Nanobody mutants against an acyl-CoA dehydrogenase/oxidase domain

Our target is an acyl-CoA dehydrogenase/oxidase C-terminal domain-containing protein from a Gammaproteobacteria bacterium.

Target sequence: MEILDETIQEAIVCICSEAIGAMEKCYKLTIEYTQQREQFGQSLSKFQALQHRMVDMFMETEFTKSFLLKVLATEDASEKTKLIYGLKNQVAKAGKKVGEEAVQLHGGMGVTQEMSVGHYLKRLMVISHLFGSSDYFLDKYIDS

Starting nanobody, numbered sequentially along the chain: EVQLVESGGGLVQAGGSLRLSCVASGIDIRFVLMAWYRQPPGNERDWVATILGDAPTYADSVKGRFTVSRDNAKNTLYLQMNSLEPEDTATYYCWDNRRNIWGQGTLVTVSS

Modelled complex:
Amino acid sequence: MEILDETIQEAIVCICSEAIGAMEKCYKLTIEYTQQREQFGQSLSKFQALQHRMVDMFMETEFTKSFLLKVLATEDASEKTKLIYGLKNQVAKAGKKVGEEAVQLHGGMGVTQEMSVGHYLKRLMVISHLFGSSDYFLDKYIDS
Amino acid sequence: EVQLVESGGGLVQAGGSLRLSCVASGIDIRFVLMAWYRQPPGNERDWVATILGDAPTYADSVKGRFTVSRDNAKNTLYLQMNSLEPEDTATYYCWDNRRNIWGQGTLVTVSS
């Protein structure tokens, strides 16, 4: 039976919304951190490479947000359920990518930052497994 | 006080061009993630383009036709819109990601 309980579907939408918020915090904190570390700016090519990486984090976040909005706007129950499966898979993949990139761009120098981005990554990884793995939701999306 | 003011909107024929400006005051837009969004009549606000430093990116629907840029001396963000189509009709908004601040918008109408 492919049907998720309506209550579980609402819970999945809620945690995906939380994940998007965490992804937003990840890229915003990373932009602020890299500005404070102007000592990296010895080479414009190095600074510009960081700019591209942070824009990619923003793009992943925006795509995932648009996906959530499409789920919320969908009225047909069976189509909405399929989109919820896709959304959960997308959040799992994009959340990992954005969270890991945030930690990487903070480097080992994040000690004084204590680590806000580390906490967001940890939460994103928890969310990626709630109610099932990304593979579970991908399989459900494909089969629905 | 932080303020973003868009200008440059107007009526233009399909195939035409417009350049939108977003003048920022109270903030320095260098190394701030800035974006253009648009809201077509009766629809939700859609992302158009983003720039951080020298790294622009674009929605697929505008890629190749629109160019985002920044003049640091004037603290102004630009959106150059070429090959305009009727579906580009919208109110265009400038957005400062750091402070989550929006401009008032500038209306662009593309007629066929």

All structures here are computer models, and the effects on binding are predicted from them rather than measured.

Mutant 1. We begin with Phe31Tyr + Thr57Asn, and the modelled interface improves. In CDR1, position 31 keeps its backbone hydrogen bond to the target's Gln35, but its packing shifts from that glutamine to the target's Lys46. In CDR2, Asn57 rests against target Val55 and Met59, as threonine did, and adds a hydrogen bond to target Asp56. An amide is a natural partner for a carboxylate, so this bond may help, although we cannot separate the two replacements. This mutant becomes the parent.

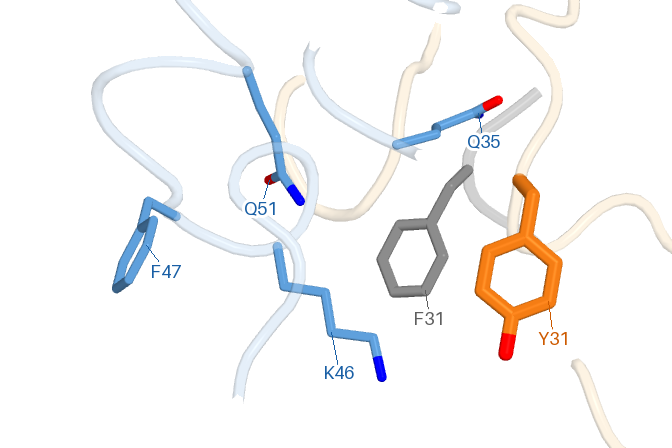
Phe31Tyr beside target Gln35, Lys46, Phe47 and Gln51, with the old side chain in gray, the new one in orange and target residues in blue. Throughout, dashed lines are the polar contacts of just the one model drawn; a bond that most other predictions lack is treated as absent in the text.

Mutant 2. With Leu33Trp + Ala55Thr + Asn57Tyr, the modelled interface deteriorates sharply. In the parent, Leu33 of CDR1 sits against target Ile31 and Phe58, while Ala55 of CDR2 meets target Gln51 and His52. All three new side chains are larger, and tyrosine removes the amide at the position that bonds to target Asp56. Crowding is plausible, but the mutant has no reliable placement from which to read new contacts. We keep the parent.

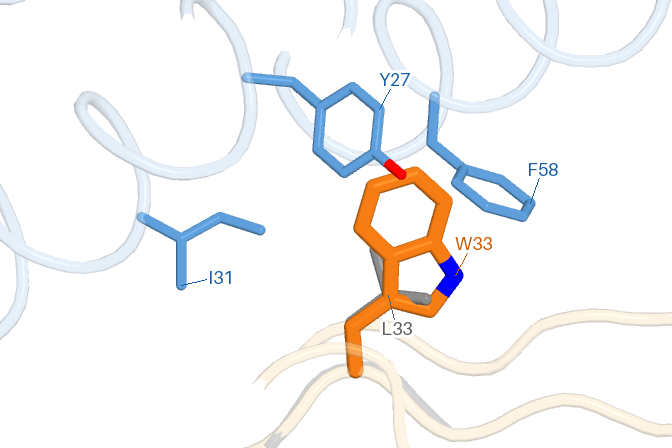
Leu33Trp, overlaid on the parent's pose, near target Tyr27, Ile31 and Phe58.

Mutant 3. Next comes Tyr31Arg + Asn97Ala, and the modelled interface deteriorates greatly. The parent's Tyr31 lies against target Lys46, so arginine could bring two positive charges together. In CDR3, Asn97 packs against target Tyr27 and hydrogen-bonds to it, a bond that an alanine side chain cannot make. Either change could matter, but the binding arrangement is too uncertain to tell us. The parent stays.

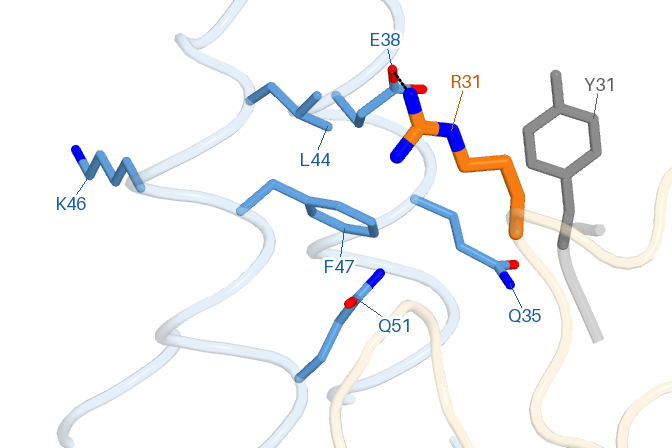
Tyr31Arg among target Gln35, Glu38, Lys46, Phe47 and Gln51.

Mutant 4. Val32Leu + Asp54Leu + Pro56Lys brings a large deterioration in the modelled interface. The parent's Val32 has no consistent target partner, and Pro56 only grazes target His52. Asp54 is more involved, resting on target Gln48 and bonding through its backbone to target Gln51. Leucine may suit those polar neighbours poorly, and losing proline could loosen CDR2. With no dependable pose, these remain guesses, and we carry nothing forward.

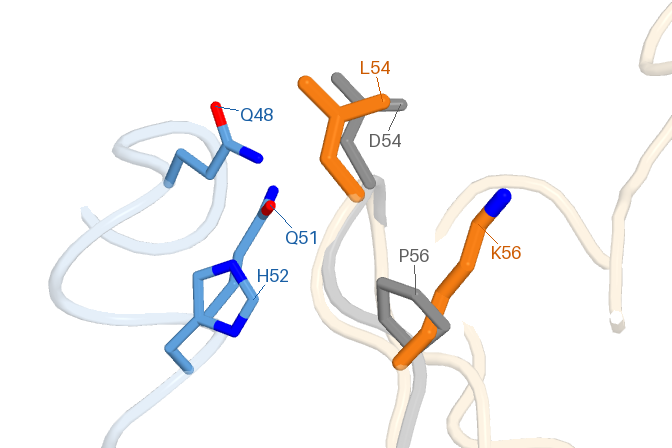
Asp54Leu + Pro56Lys, superimposed on the parent's pose, with target Gln48, Gln51 and His52.

Mutant 5. For Asp54Trp + Ala55Ser + Arg98Tyr, the modelled interface again deteriorates heavily. Tryptophan puts a bulky ring system where aspartate meets target Gln48, and serine adds a hydroxyl where a methyl group meets target Gln51 and His52. In CDR3, tyrosine replaces an arginine that hydrogen-bonds to target Gln35. The model cannot settle the nanobody in a convincing position, so we cannot say which change is costly. The parent is retained.

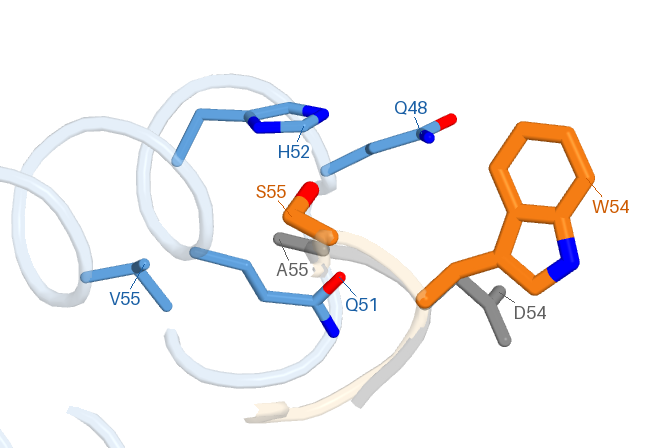
Asp54Trp + Ala55Ser in the parent's pose, alongside target Gln48, Gln51, His52 and Val55.

Mutant 6. Now take Thr50Ile + Ala55Leu + Pro56Asn, all in CDR2: the modelled interface deteriorates by a wide margin. The parent's Thr50 touches target Val55 and Phe58, so isoleucine looks chemically reasonable. Yet it needs more room, as does leucine beside target Gln51 and His52, and asparagine removes proline's backbone constraint. The loop may fit less well, though no trustworthy pose emerges to show it. We stay with the parent.

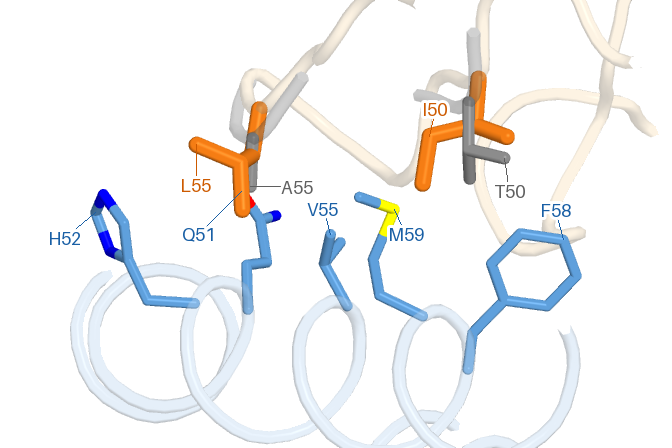
Ala55Leu + Thr50Ile facing target Gln51, His52, Val55, Phe58 and Met59.

Mutant 7. The combination Ala55Asn + Trp95Val + Arg98Ser makes the modelled interface deteriorate severely. In the parent, Trp95 of CDR3 lies against target Phe58, and valine offers much less surface to that ring. Asparagine enlarges the small side chain beside target His52, while serine is probably too short to reproduce arginine's bond to target Gln35. The mutant's own contacts are unresolved, leaving the cause open. The parent stands.

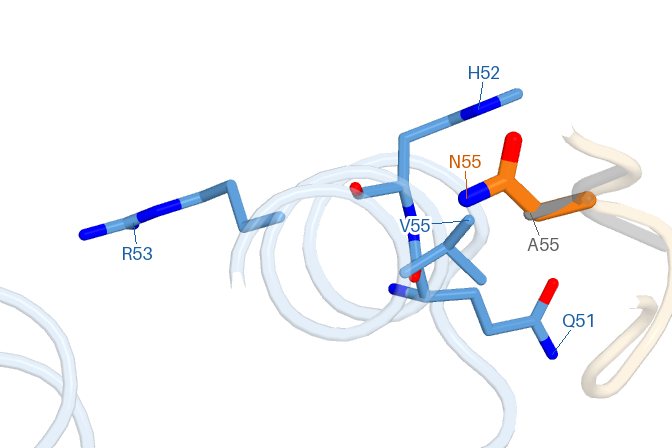
Ala55Asn, mapped onto the parent's pose, near target Gln51, His52, Arg53 and Val55.

Mutant 8. When we make Thr50Ala + Leu52Lys + Tyr58Phe, the modelled interface deteriorates substantially. Leu52 of CDR2 normally nestles among target Ile31, Met54 and Val55, an awkward hydrophobic setting for lysine's charge. Alanine also trims the side chain facing target Val55 and Phe58. The nanobody's Tyr58 merely brushes target Met59, so its lost hydroxyl seems a lesser suspect, but there is no credible pose to check. We discard the mutant.

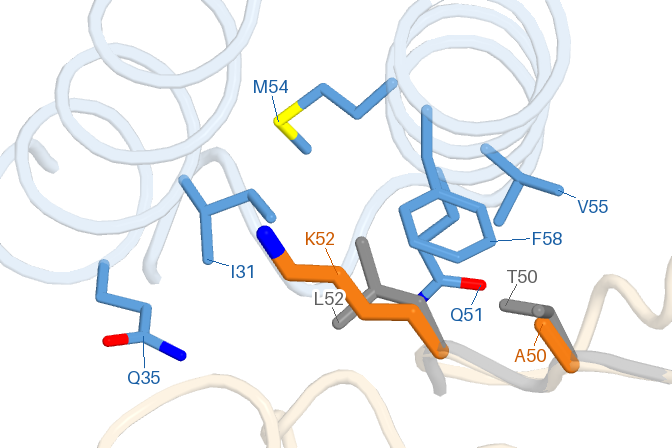
Leu52Lys + Thr50Ala, overlaid on the parent's pose, with target Ile31, Met54, Val55 and Phe58.

Mutant 9. Thr50Gln + Asp54Glu follows, and the modelled interface deteriorates markedly. Glutamine puts a longer polar group where threonine meets target Val55 and Phe58, which are poor partners for an amide. Glutamate keeps the charge beside target Gln48 and extends it by one methylene. The first change looks more disruptive, but neither is tested alone and the mutant's placement is uncertain. The parent is unchanged.

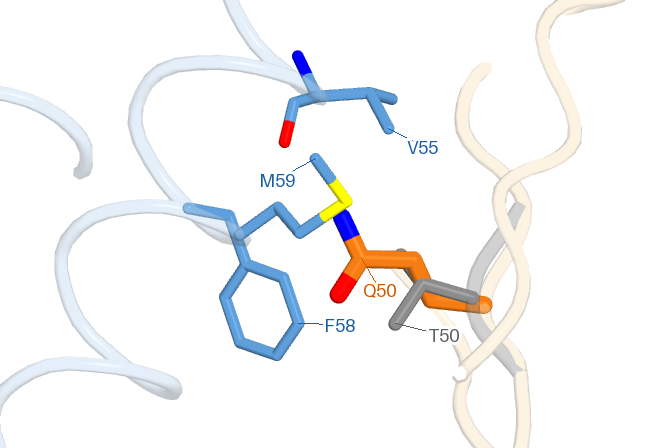
Thr50Gln, placed in the parent's pose, opposite target Val55, Phe58 and Met59.

Mutant 10. With Leu33Asp + Leu52Phe, we see the modelled interface deteriorate steeply. Both of the parent's leucines touch target Ile31, with Leu33 also reaching target Phe58 and Leu52 reaching target Met54 and Val55. Aspartate brings a charge to this oily patch, while phenylalanine stays hydrophobic but is broader and more rigid. We can suspect mismatches of polarity and shape, though no reliable complex confirms them. The parent remains.

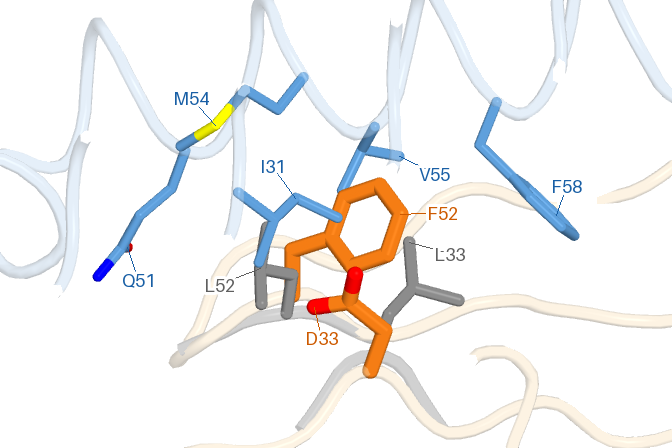
Leu52Phe + Leu33Asp, superimposed on the parent's pose, against target Ile31, Met54, Val55 and Phe58.

Mutant 11. We turn to Asp54Gln + Pro56Thr + Arg98Ser, and the modelled interface improves. Gln54 preserves the packing against target Gln48 and the backbone bond to target Gln51, now without a charge. Thr56 grazes target Val55, where proline grazed His52. Ser98 gives up the bond to target Gln35 and only skims target Lys28, and the nanobody's Asn97 loses its bond to target Tyr27.

Meanwhile, unchanged nanobody residues gain packing: Trp47 against target Glu62, Leu52 against target Gln51, and Ala55 against target Val55. A snugger fit may outweigh the lost bonds, though no single replacement can take the credit. Ser98 also appears in mutant 7, which suggests that its companions are the trouble there. All three replacements enter the new parent.

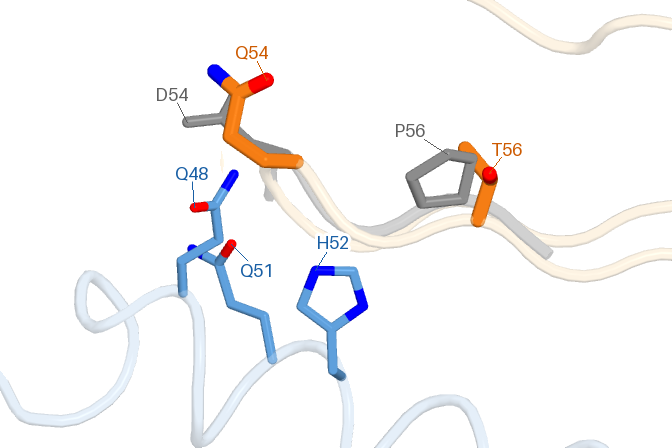
Asp54Gln + Pro56Thr next to target Gln48, Gln51 and His52.

Mutant 12. Under Tyr31Thr + Ala35Ile, the modelled interface deteriorates strongly. Thr31 retains the backbone bond to target Gln35 but loses tyrosine's packing against target Lys46. Ile35, in CDR1, presses on target Phe58, which alanine hardly reaches. However, the nanobody's Trp95 loses its contact with that same ring, perhaps displaced by isoleucine, and Trp47 loses its packing against target Glu62. Asn97 regains its bond to target Tyr27, so recovering a hydrogen bond is not enough here. We keep mutant 11 as the parent.

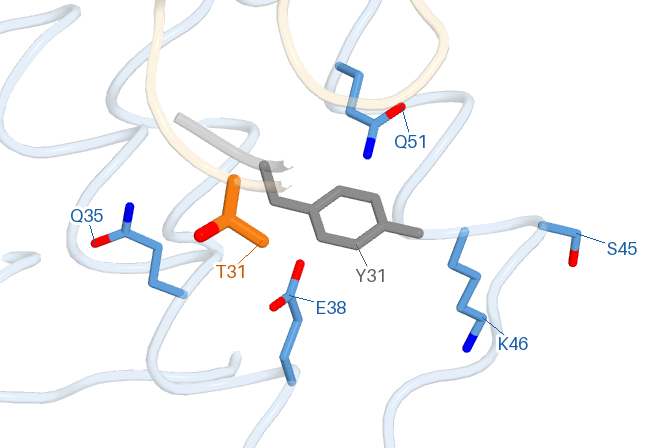
Tyr31Thr with target Gln35, Glu38, Ser45, Lys46 and Gln51.

Mutant 13. Leu33Phe + Asn97Gln leads to a major deterioration of the modelled interface. The parent's Asn97 now has only glancing contact with target Tyr27, Lys28 and Ile31, whereas Leu33 still rests on target Ile31 and Phe58. Phenylalanine, like tryptophan earlier, may be too bulky for leucine's place. The new contacts cannot be determined, however, and the longer glutamine could also contribute. Neither replacement is kept.

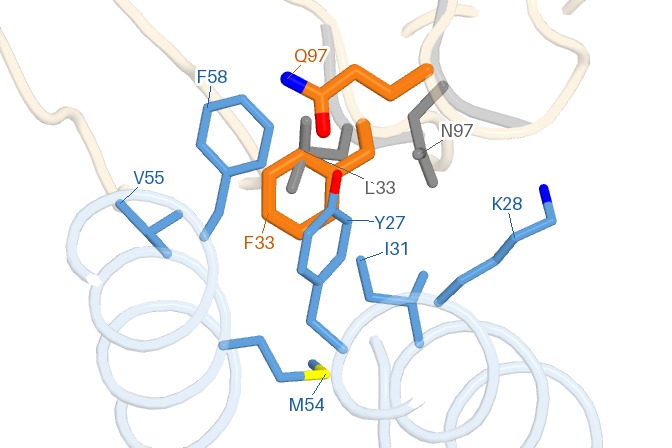
Leu33Phe + Asn97Gln, mapped onto the parent's pose, near target Tyr27, Lys28, Ile31 and Phe58.

Mutant 14. Given Leu52Arg + Gln54Leu, the modelled interface deteriorates drastically. Arginine introduces a long, charged side chain where leucine fits among target Ile31, Gln51, Met54 and Val55. At position 54, a hydrocarbon replaces the amide beside target Gln48. Both changes seem to run against the local chemistry, although that is an inference from the parent, since the mutant has no well-defined pose. The parent holds.

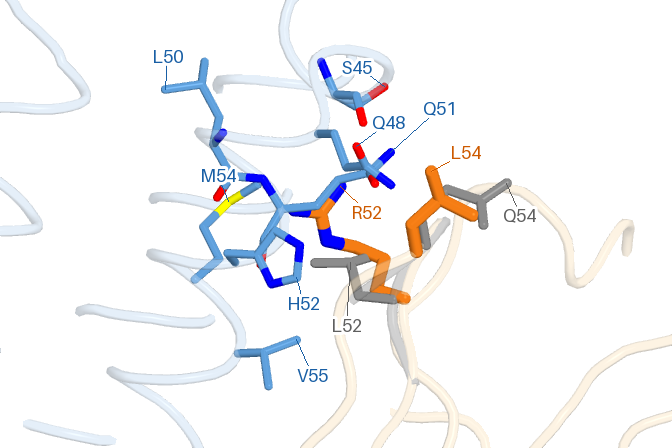
Leu52Arg + Gln54Leu, overlaid on the parent's pose, with target Gln48, Gln51, Met54 and Val55.

Mutant 15. Consider Leu52Gly + Gly53Glu + Thr56Ile, for which the modelled interface deteriorates considerably. Glycine removes the whole side chain that packs against target Ile31, Met54 and Val55. The parent's Gly53 and Thr56 make only faint contact with target Gln51 and Val55, respectively, but may help shape CDR2. Lost packing and an altered loop are both possible, and the uncertain placement does not distinguish them. We return to the parent.

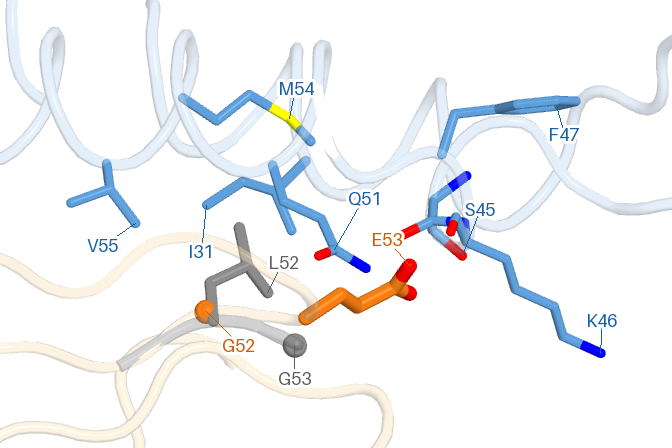
Leu52Gly + Gly53Glu, set in the parent's pose, near target Ile31, Gln51, Met54 and Val55.

Mutant 16. After Gly53Ser + Ala55Gln + Asn97Ile, the modelled interface deteriorates sharply. Ala55 in this parent sits against target Gln51, His52 and Val55, where glutamine may find too little room. Serine restricts the backbone freedom that glycine allows, and isoleucine makes the light contact near target Tyr27 hydrophobic. No dependable arrangement is predicted, so crowding in CDR2 remains a hypothesis. The parent is retained.

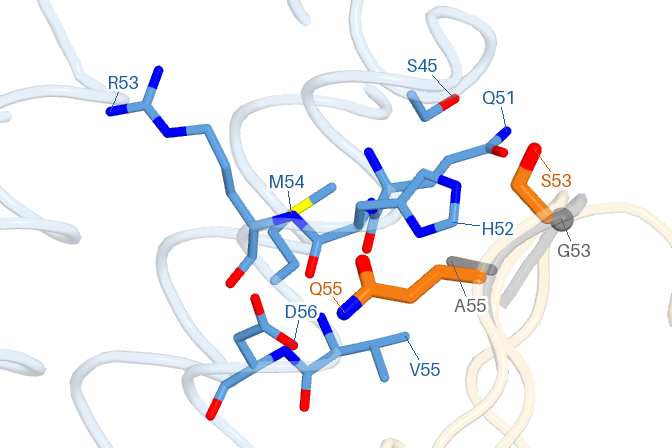
Ala55Gln + Gly53Ser, superimposed on the parent's pose, beside target Gln51, His52, Met54 and Val55.

Mutant 17. Leu33Tyr + Thr50Trp + Gln54Thr also causes the modelled interface to deteriorate greatly. The parent's Leu33 and Thr50 both touch target Phe58, so two large aromatic side chains may compete for space around one ring. Threonine also shortens the side chain that reaches target Gln48. Without a convincing pose, we cannot divide the effect among them, and the parent stays.

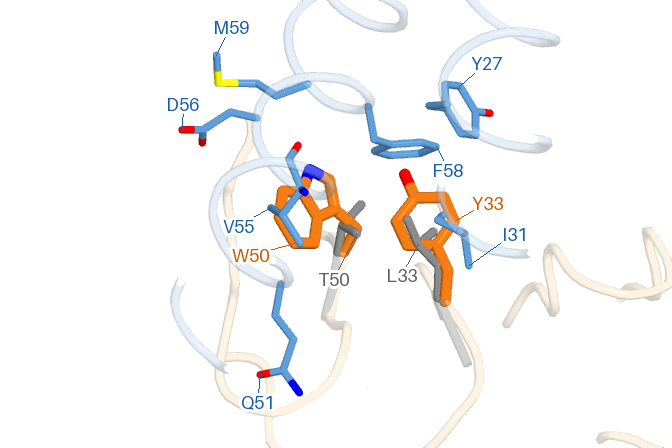
Leu33Tyr + Thr50Trp, overlaid on the parent's pose, around target Ile31, Val55, Phe58 and Met59.

The best design overall is mutant 11, carrying Phe31Tyr + Asp54Gln + Pro56Thr + Thr57Asn + Arg98Ser. Its modelled interface improves greatly on the starting nanobody's, although the predicted complex is only moderately certain.

Final sequence: EVQLVESGGGLVQAGGSLRLSCVASGIDIRYVLMAWYRQPPGNERDWVATILGQATNYADSVKGRFTVSRDNAKNTLYLQMNSLEPEDTATYYCWDNSRNIWGQGTLVTVSS

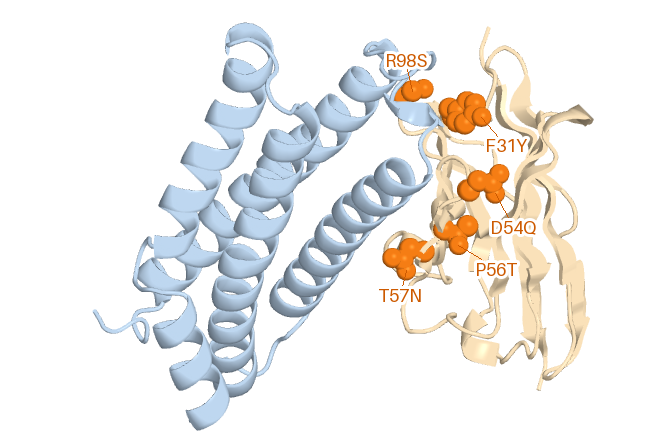
The whole final complex, with the target in pale blue, the nanobody in pale orange and the side chains that differ from the start as orange spheres.

So what does this target want? The predictions favor close hydrophobic packing over its helical patch of Ile31, Met54, Val55, Phe58 and Met59. The nanobody supplies this with medium-sized leucines at 33 and 52, a compact threonine at 50, and tryptophans at framework position 47 and CDR3 position 95. A small alanine at 55 fits against target Gln51, His52 and Val55.

Around that patch, the predictions favor neutral side chains with polar groups. The nanobody's Tyr31 packs against target Lys46, Gln54 meets target Gln48, Asn57 bonds to target Asp56, and framework Tyr37 bonds to target Glu62. The backbone at 31 and 54 adds bonds to target Gln35 and Gln51, respectively, while the bonds from nanobody positions 97 and 98 appear dispensable.

Since every mutant combines replacements, the cautions are tentative. The predictions favor avoiding charges or aromatic rings at nanobody positions 33 and 52, anything larger than alanine at 55, and added bulk at 35 or 50 that could crowd the target's Phe58.